Mutations in a minibinder designed against keto-deoxy-phosphogluconate aldolase

The target is keto-deoxy-phosphogluconate aldolase from unclassified Planctomycetaceae.

Target sequence: MENTQDFPPALCERLVRAGAIAVMVIDNVDQGIRAAESLWKGGIEIAEVTMRTPSAAKSLGLISKELPDMLPVAGTVLSPTQVDCAIESGAAMAVAPGIQSATLRHAQKRGLPFAPGVLTPTEIEKAITLGCRTLKFFPAATGGGLPFLKSVAAPYQHLNLKFIPTGSISEDAMKEYLAFPATIAVGGSWIAPRSLIQNEEWGEITRRAQRARKIVDAIQQEG

Starting binder: MTKAERKALIKRLRAEFRERIQAELTALYKELTGRGLTFVQKRKILNKFHKRKVGPFRAYIKRLE

In silico complex, binder last:
């Protein structure tokens, strides 16, 4: 019997339309909300807050409350406890760099859409068995890039998988990943890197968000 | 209308359009899923639909600016 743990249609549509996920590491809650506002001004509609700092949960919560049109994503969710924390913070979905069955099953039980990270056929098949159809491809650049993604995805085309390539994807490479038909959205840490947030370079974050938005718009204008 | 009032109106119109178009695109995605289309097929159709809706809206907003 097929597992129906694919993402809800509304979430899939949101990811397609937004196209780009700004991946952030937030050390200070006040800076986190300013970074998200700067991203929104530039046209970025999805903010991923990695759950790696003491400020992460509160930052995600403020983004969810203060920017209701921004899609809040919990990143680096490595345990059932962190799934609960992401839900309490208002996350619309969660991602992780790999697959931990207990964490993934807990997210499924709680109704939190969760995209586990994969690279190899074995990891992809593990995710499929657990019911996932939306997968984080991580680390994209150092794990073989778009050519590797195309190769590893080909045997599973009949399963209608969707990928979120993430990990050291440059601004120049983002267009190529977005052009890949099975890409639902692309994660980029270049848009609001930790250093720009720490240095409060809000205008630069907005300018980078604008450039990412233009890349997404260009792909969506194909014919 | 003052500049401030015009800016507020445009902000509201953009929010209303976003909400409406999101509902339409979500409904379209659900319909296409029910018809058995693949994600690749749905993504292409959604992008075309969205493009057709955004163009007229942007033109309308530009006339208000």
């Amino acid at each position: 019997m097929e597992n129906t743990q694919d993402f809800p249609p509304a979430l899939c549509e949101r990811l397609v339309r937004a196209g780009a996920i700004a991946v952030m590491v937030i050390d200070n809650v006040d800076q986190g909300i300013r970074a998200a506002e700067s991203l929104w001004k530039g046209g970025i509609e999805i903010a991923e807050v990695t759950m790696r700092t003491p400020s992460a949960a509160k930052s995600l919560g403020l983004i969810s409350k203060e920017l209701p049109d921004m899609l809040p994503v919990a990143g680096t969710v490595l345990s059932p406890t962190q799934v609960d924390c992401a839900i309490e913070s208002g996350a619309a979905m969660a991602v992780a760099p790999g697959i931990q069955s207990a964490t993934l099953r807990h997210a499924q039980k709680r109704g939190l859409p969760f995209a586990p990270g994969v690279l190899t056929p074995t990891e992809i098949e593990k995710a499929i068995t657990l019911g996932c159809r939306t997968l984080k491809f991580f680390p994209a650049a150092t794990g073989g890039g778009l050519p590797f993604l195309k190769s590893v995805a080909a045997p599973y085309q009949h399963l209608n998988l969707k990928f979120i390539p993430t990990g050291s994807i440059s601004e120049d490479a983002m267009k190529e990943y977005l052009a890949f038909p099975a890409t639902i959205a692309v994660g980029g840490s270049w848009i609001a890197p930790r250093s720009l947030i720490q240095n409060e370079e809000w205008g630069e974050i907005t300018r980078r968000a604008q450039r990412a938005r233009k890349i997404v718009d260009a792909i969506q204008q194909e014919g | 209308m003052t500049k401030a009032e015009r800016k507020a109106l445009i902000k509201r119109l953009r929010a209303e359009f976003r909400e409406r178009i999101q509902a339409e695109l979500t409904a379209l995605y659900k319909e296409l899923t029910g018809r058995g289309l693949t994600f690749v097929q749905k993504r292409k159709i959604l992008n075309k639909f969205h493009k057709r809706k955004v163009g007229p809206f942007r033109a309308y907003i530009k006339r208000l600016e």

All structures and effects described here were predicted by a model rather than measured, and real binding may differ.

(1) K30→E + R35→K was favored by the calculation over the starting design. Both positions lay in the binder's loop between its helices. E30 rested against target P9 as the lysine had, and position 35 had no lasting contact before or after. Elsewhere, binder L25 gained contact with target R17, while binder R18 lost its salt bridge to target E45. These changes did not clearly explain the gain or assign it to either mutation. The variant became the reference.

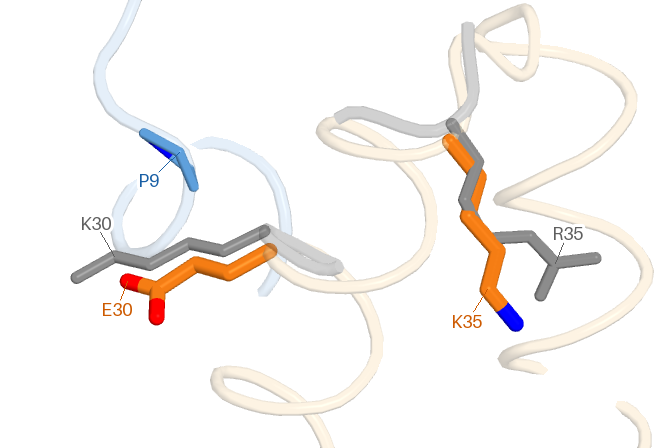
K30→E + R35→K near target P9, with old side chains in gray, new ones in orange and target residues in blue. Dashes in these pictures mark polar contacts in a single prediction; the description keeps to bonds found in a majority of the models.

(2) The calculation strongly disfavored R43→Y + N47→D, both in the second helix. In the reference, R43 hydrogen-bonded to the backbone of target L178, F180, P181 and T183, and N47 lay against target Q220 and G223. The variant could not be placed reliably. Arginine can donate hydrogen bonds to several carbonyls at once, which tyrosine cannot, so losing that network was a plausible cause, although the new charge at 47 may have contributed.

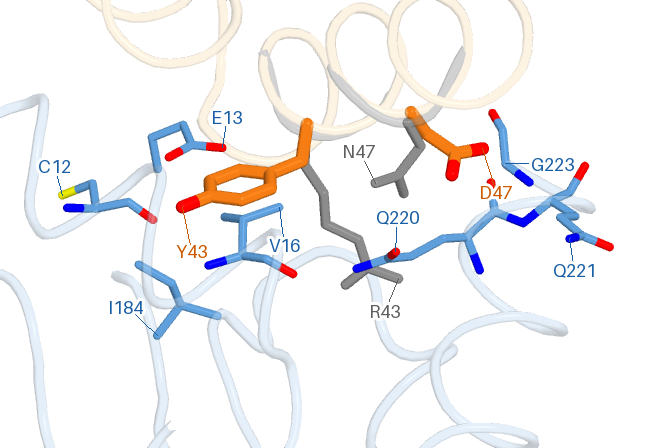
R43→Y + N47→D laid onto the reference pose, with target C12, E13, V16, I184, Q220, Q221 and G223.

(3) Q22→L + Y29→H was heavily disfavored. Q22, in the first helix, had only grazed target E13 and R14, whereas Y29, in the loop, had lain against target P9, C12 and E13. The model found no dependable arrangement for the new complex. A smaller, more polar histidine might cover that patch less well, but its effect could not be separated from that of the leucine.

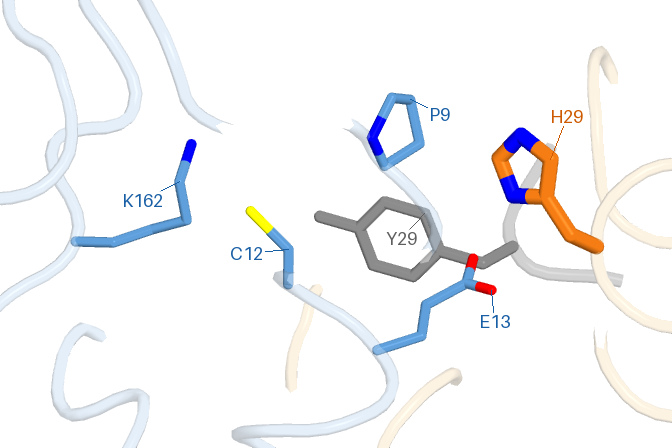
Y29→H with target P9, C12, E13 and K162.

(4) With R52→K, the calculation was essentially unchanged. Neither residue at this second-helix position kept a contact with the target, and the positive charge was preserved, which probably explained the tolerance. The reference remained variant 1.

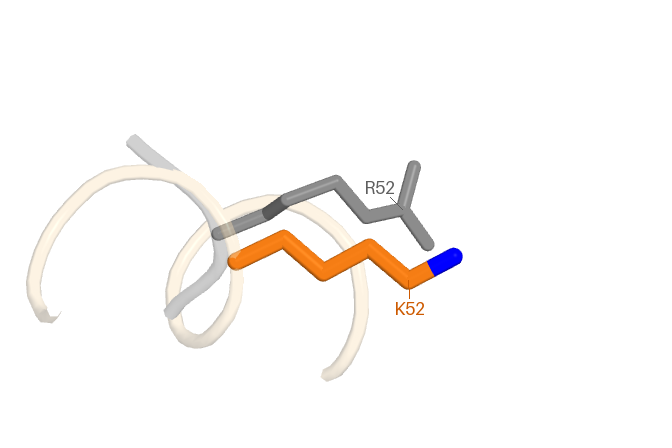
R52→K, with no target residue close enough to be drawn.

(5) Y29→F, on its own, was strongly disfavored. The mutation removed just the hydroxyl from the ring that had met target P9, C12 and E13, yet the binder's position became uncertain. An aromatic ring was apparently not enough here. The hydroxyl may have suited a partly polar environment or supported the loop, though no hydrogen bond to the target accounted for it.

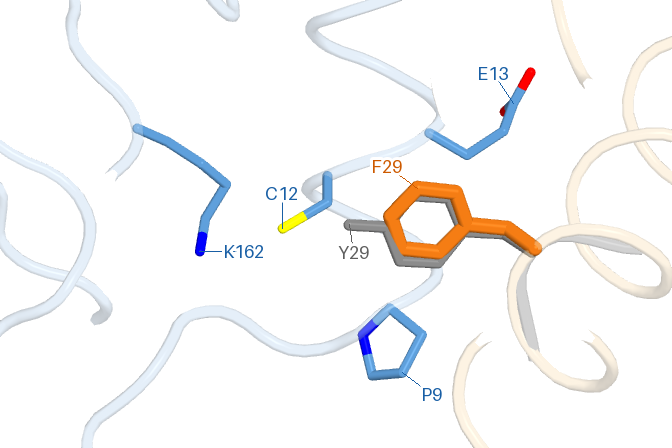
Y29→F with target P9, C12, E13 and K162.

(6) R43→Q + K51→H was also disfavored by a wide margin. Both original second-helix residues had hydrogen-bonded to the target's main chain, R43 along the stretch from L178 to T183 and K51 at Q221. No trustworthy docking emerged for the variant. Glutamine and histidine can donate hydrogen bonds, but they are shorter and largely uncharged, so either may have failed to replace its predecessor.

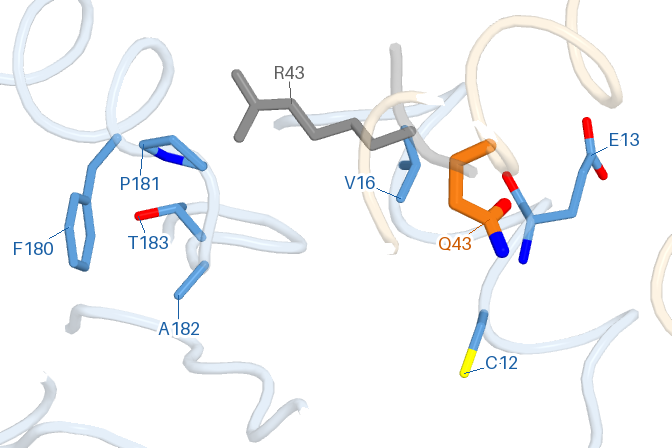
R43→Q with target C12, E13, V16, F180, P181, A182 and T183.

(7) The calculation came out firmly against T33→S, disfavoring it strongly. This loop threonine had no steady contact with the target, yet removing one methyl group left the complex poorly defined. The contacts offered no explanation. One possibility was that the branched side chain helped hold the loop in shape.

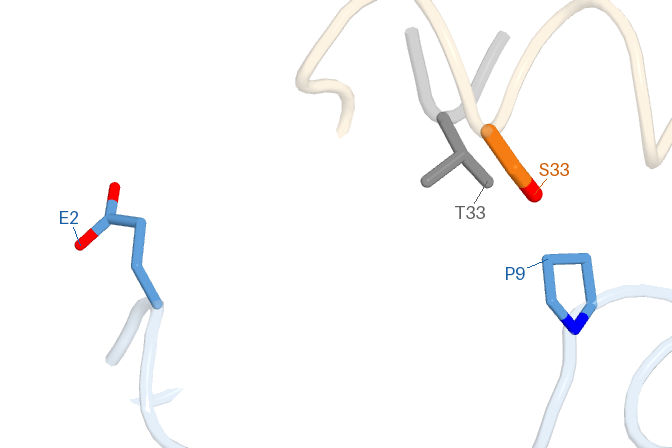
T33→S with target E2 and P9.

(8) Y29→V was sharply disfavored. A short, branched side chain replaced the ring that had covered target P9, C12 and E13, and the model could no longer settle on a placement. Together with the phenylalanine result, this suggested that the reference depended on the whole tyrosine, hydroxyl included, and that hydrophobicity alone would not substitute.

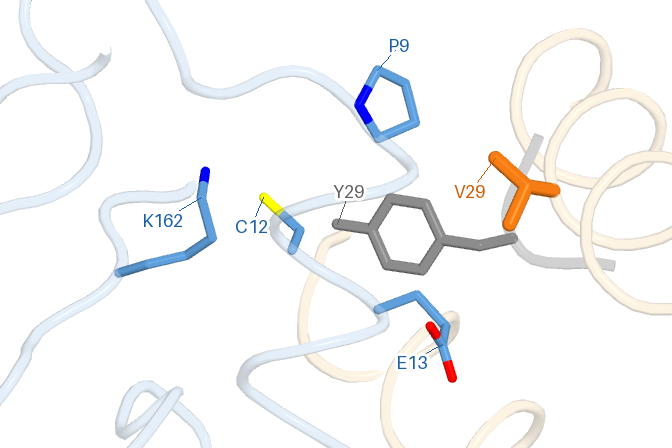
Y29→V with target P9, C12, E13 and K162.

(9) For Q22→H + R43→L, the calculation was again strongly unfavorable. The mutations changed a glancing contact with target E13 and R14 and removed the arginine's backbone hydrogen bonds, which a leucine side chain cannot make. The resulting complex was too uncertain to interpret. R43 was the likelier cause, since tyrosine, glutamine and leucine there all accompanied large losses, but each had come with a second mutation.

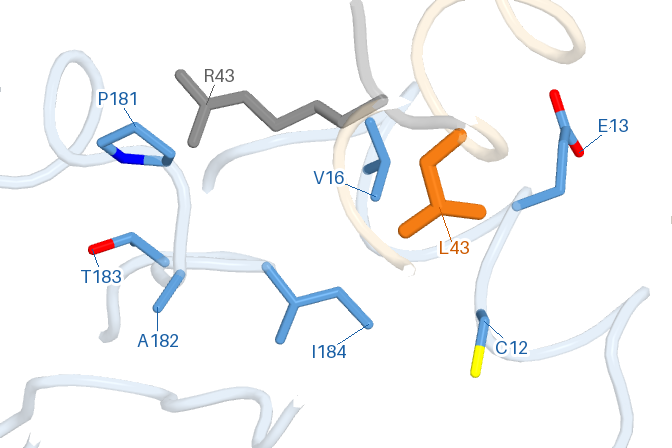
R43→L with target C12, E13, V16, P181, A182, T183 and I184.

(10) L25→K + E30→G was greatly disfavored. L25, in the first helix, had leaned on target E13 and R17, and E30 on target P9. The variant had no well-defined position on the target. Lysine would bring a positive charge near R17, while glycine would remove a side chain and loosen the loop, and either could have been responsible.

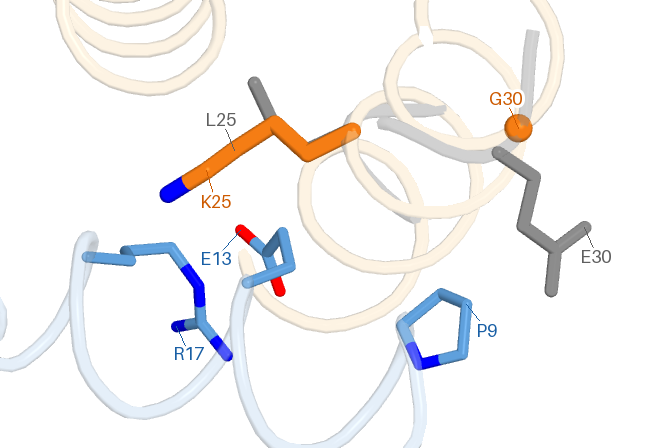
L25→K + E30→G laid onto the reference pose, with target P9, E13 and R17.

(11) E30→P was strongly favored by the calculation. The proline kept no steady target contact, giving up the one glutamate had made with P9, and the binder shifted. Binder R14 now met target W40 and D69, and binder Q22 met target A10. Binder L25, T26 and Y29 lost their contacts with target R17, A10 and P9, respectively. Proline restricts the backbone, so the benefit probably came from reshaping the loop and repositioning the helices. This variant, which retained K35, became the reference.

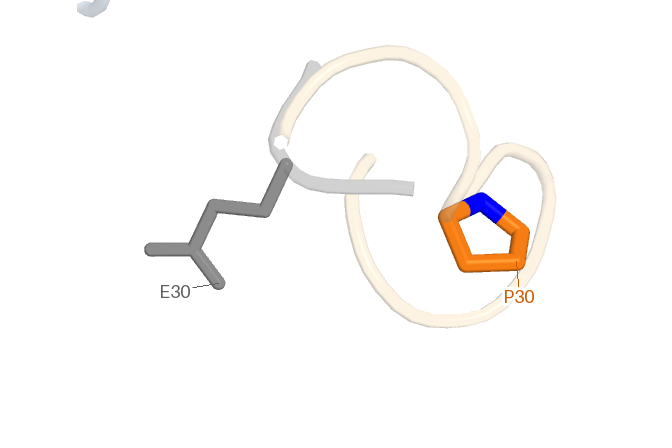
E30→P, with the previous binder laid onto the new pose and no target residue close enough to be drawn.

(12) The calculation heavily disfavored I21→Q + N47→H. In the first helix, isoleucine's contact with target R17 became a hydrogen bond from glutamine, while H47 touched target Q220 as asparagine had. Binder H50 traded its hydrogen bond to target E13 for one to Q220, and binder Q22 lost target A10. The new polar contacts may have been poor compensation for those lost near the target's E13 and R17, although neither mutation was isolated.

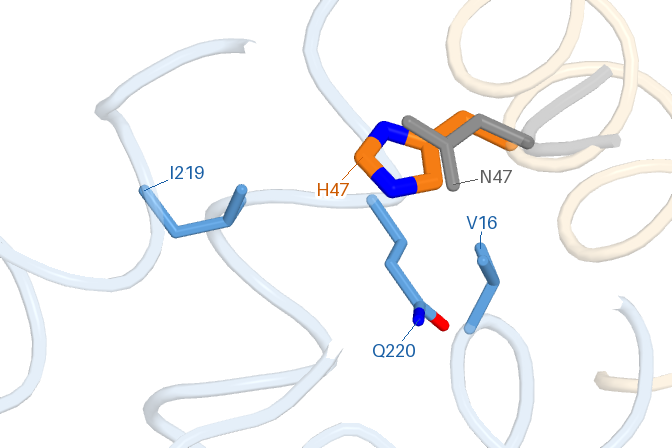
N47→H with target V16, I219 and Q220.

(13) K42→M was strongly disfavored. This second-helix lysine had no persistent target contact, but with an uncharged side chain of similar length the predicted docking became unreliable. The contacts did not account for this. The charge may have mattered to the binder's own structure or to longer-range attraction.

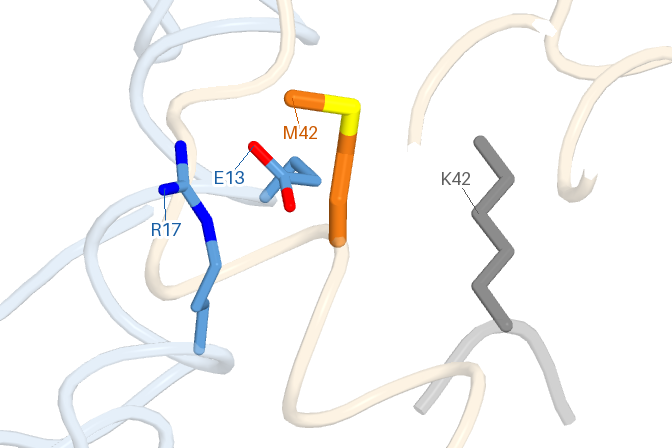
K42→M laid onto the reference pose, with target E13 and R17.

(14) V54→T + R58→K, both in the second helix, was disfavored to a large degree. V54 had rested against target R17. R58 had hydrogen-bonded to that residue's backbone and formed salt bridges with target E45 and D217, despite the like charge of target R213 nearby. The variant could not be positioned with confidence. Threonine made a nonpolar contact more polar and lysine offered fewer hydrogen-bond donors, so both were plausible causes.

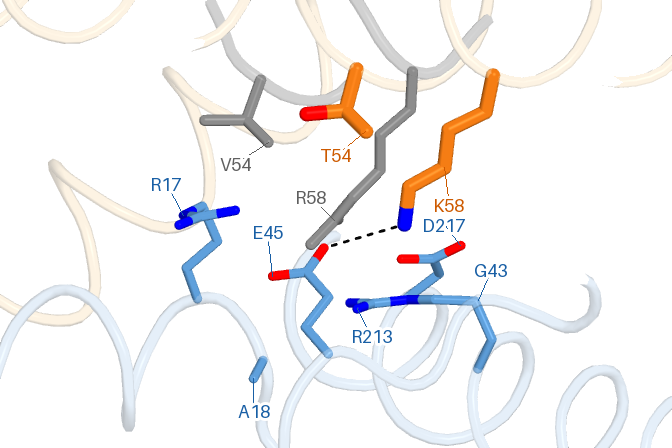
V54→T + R58→K with target R17, A18, G43, E45, R213 and D217.

(15) A4→K was neither favored nor disfavored. Near the start of the first helix, neither alanine nor lysine engaged the target. Binder T38 lost its contact with target N160, apparently at little cost. Variant 11 remained the reference.

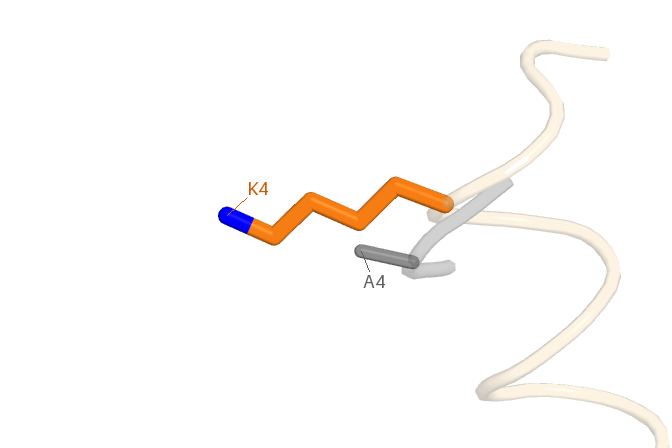
A4→K, with no target residue close enough to be drawn.

(16) The calculation was similarly indifferent to T2→S + A4→K. Both positions lacked stable target contacts before and after, and binder T38 again parted from target N160. The binder's N-terminal end seemed to have little influence on the interface, and neither mutation was kept.

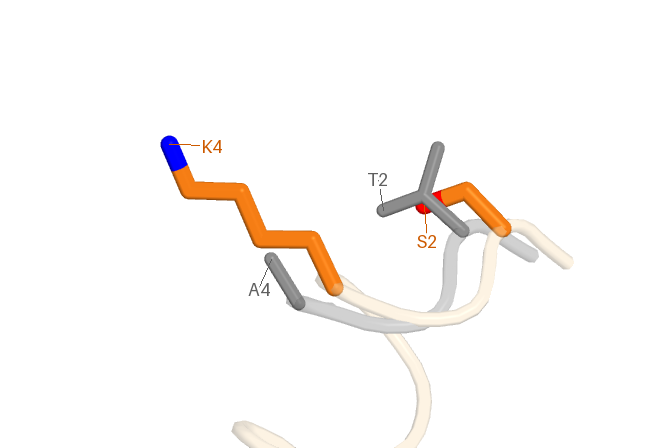
T2→S + A4→K, with no target residue close enough to be drawn.

(17) K42→M + E65→Q was strongly disfavored. Neither K42 nor the C-terminal E65 had held a target contact, yet the model again failed to place the binder convincingly. K42→M had done the same alone, so it was sufficient to explain the result, and the effect of E65→Q remained unknown.

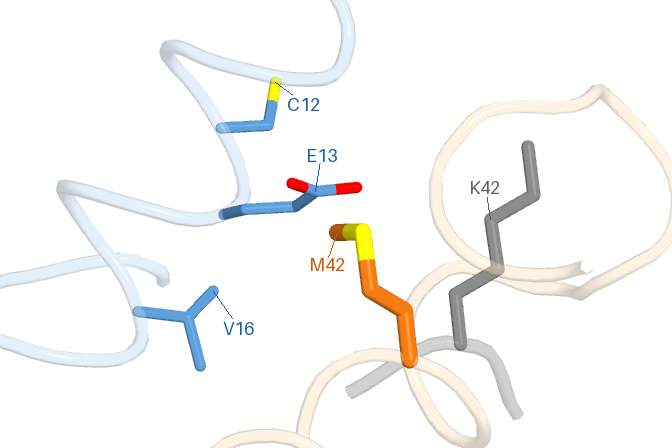
K42→M with target C12, E13 and V16.

(18) By itself, R58→K was strongly disfavored by the calculation. Lysine kept the salt bridge to target E45 and stayed near the positive R213, but lost both the salt bridge to D217 and the hydrogen bond to the R17 backbone. Binder T38 also left target N160, as it had in neutral variants. Charge alone was therefore insufficient, probably because arginine's broad guanidinium group could reach several partners at once. This mutation could also have accounted for the loss in variant 14.

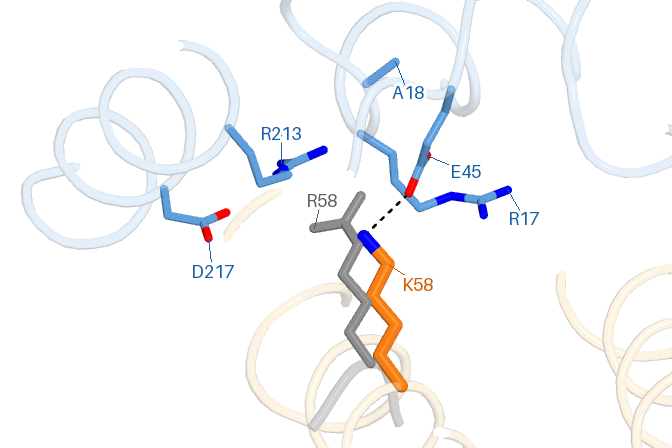
R58→K with target R17, A18, E45, R213 and D217.

The best design overall was variant 11, which differed from the start by K30→P + R35→K. The calculation favored it strongly over the starting design and predicted its interface with confidence.

Final binder: MTKAERKALIKRLRAEFRERIQAELTALYPELTGKGLTFVQKRKILNKFHKRKVGPFRAYIKRLE

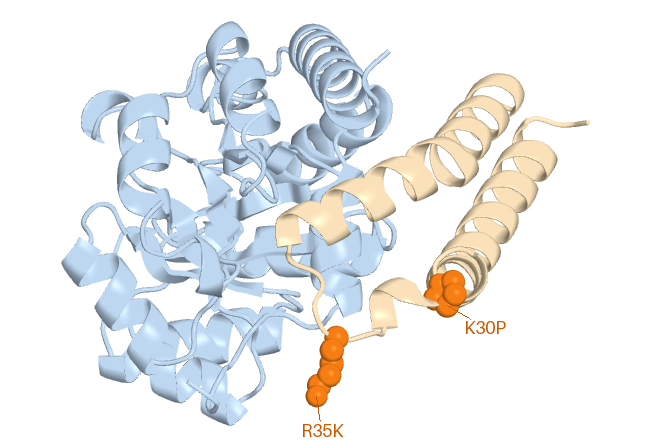
The final complex, with the target in pale blue, the binder in pale orange and the side chains that differ from the start as orange spheres.

For this target, the predictions favor a second helix with arginines at 43 and 58. R43 hydrogen-bonded to the backbone of target L178, F180 and T183, while R58 linked the target's E45, D217 and R17 backbone. The evidence was firmest for R58, whose replacement was tested alone. Hydrophobic binder residues supplied the packing: F39 against target V16, K162 and A182 to I184, V40 against P181, L46 against E13 and V16, and I21 and V54 against R17. Binder Q22 and H50 provided hydrogen bonds to target E13, and binder N47 met target Q220. From the first helix, R14 contacted target W40 and D69, and R18 formed a salt bridge with D69. Many of these roles rest on modelled contacts alone.

The predictions also favor proline at binder position 30, probably for the shape it gives the loop. They argue against shortening the arginines at 43 and 58, removing the charge at 42, or altering Y29 and T33, although the last two were tested only before the binder shifted. Positions 2, 4 and 52 tolerated the mutations tried, but neither a conservative substitution nor an absence of target contacts guaranteed such tolerance.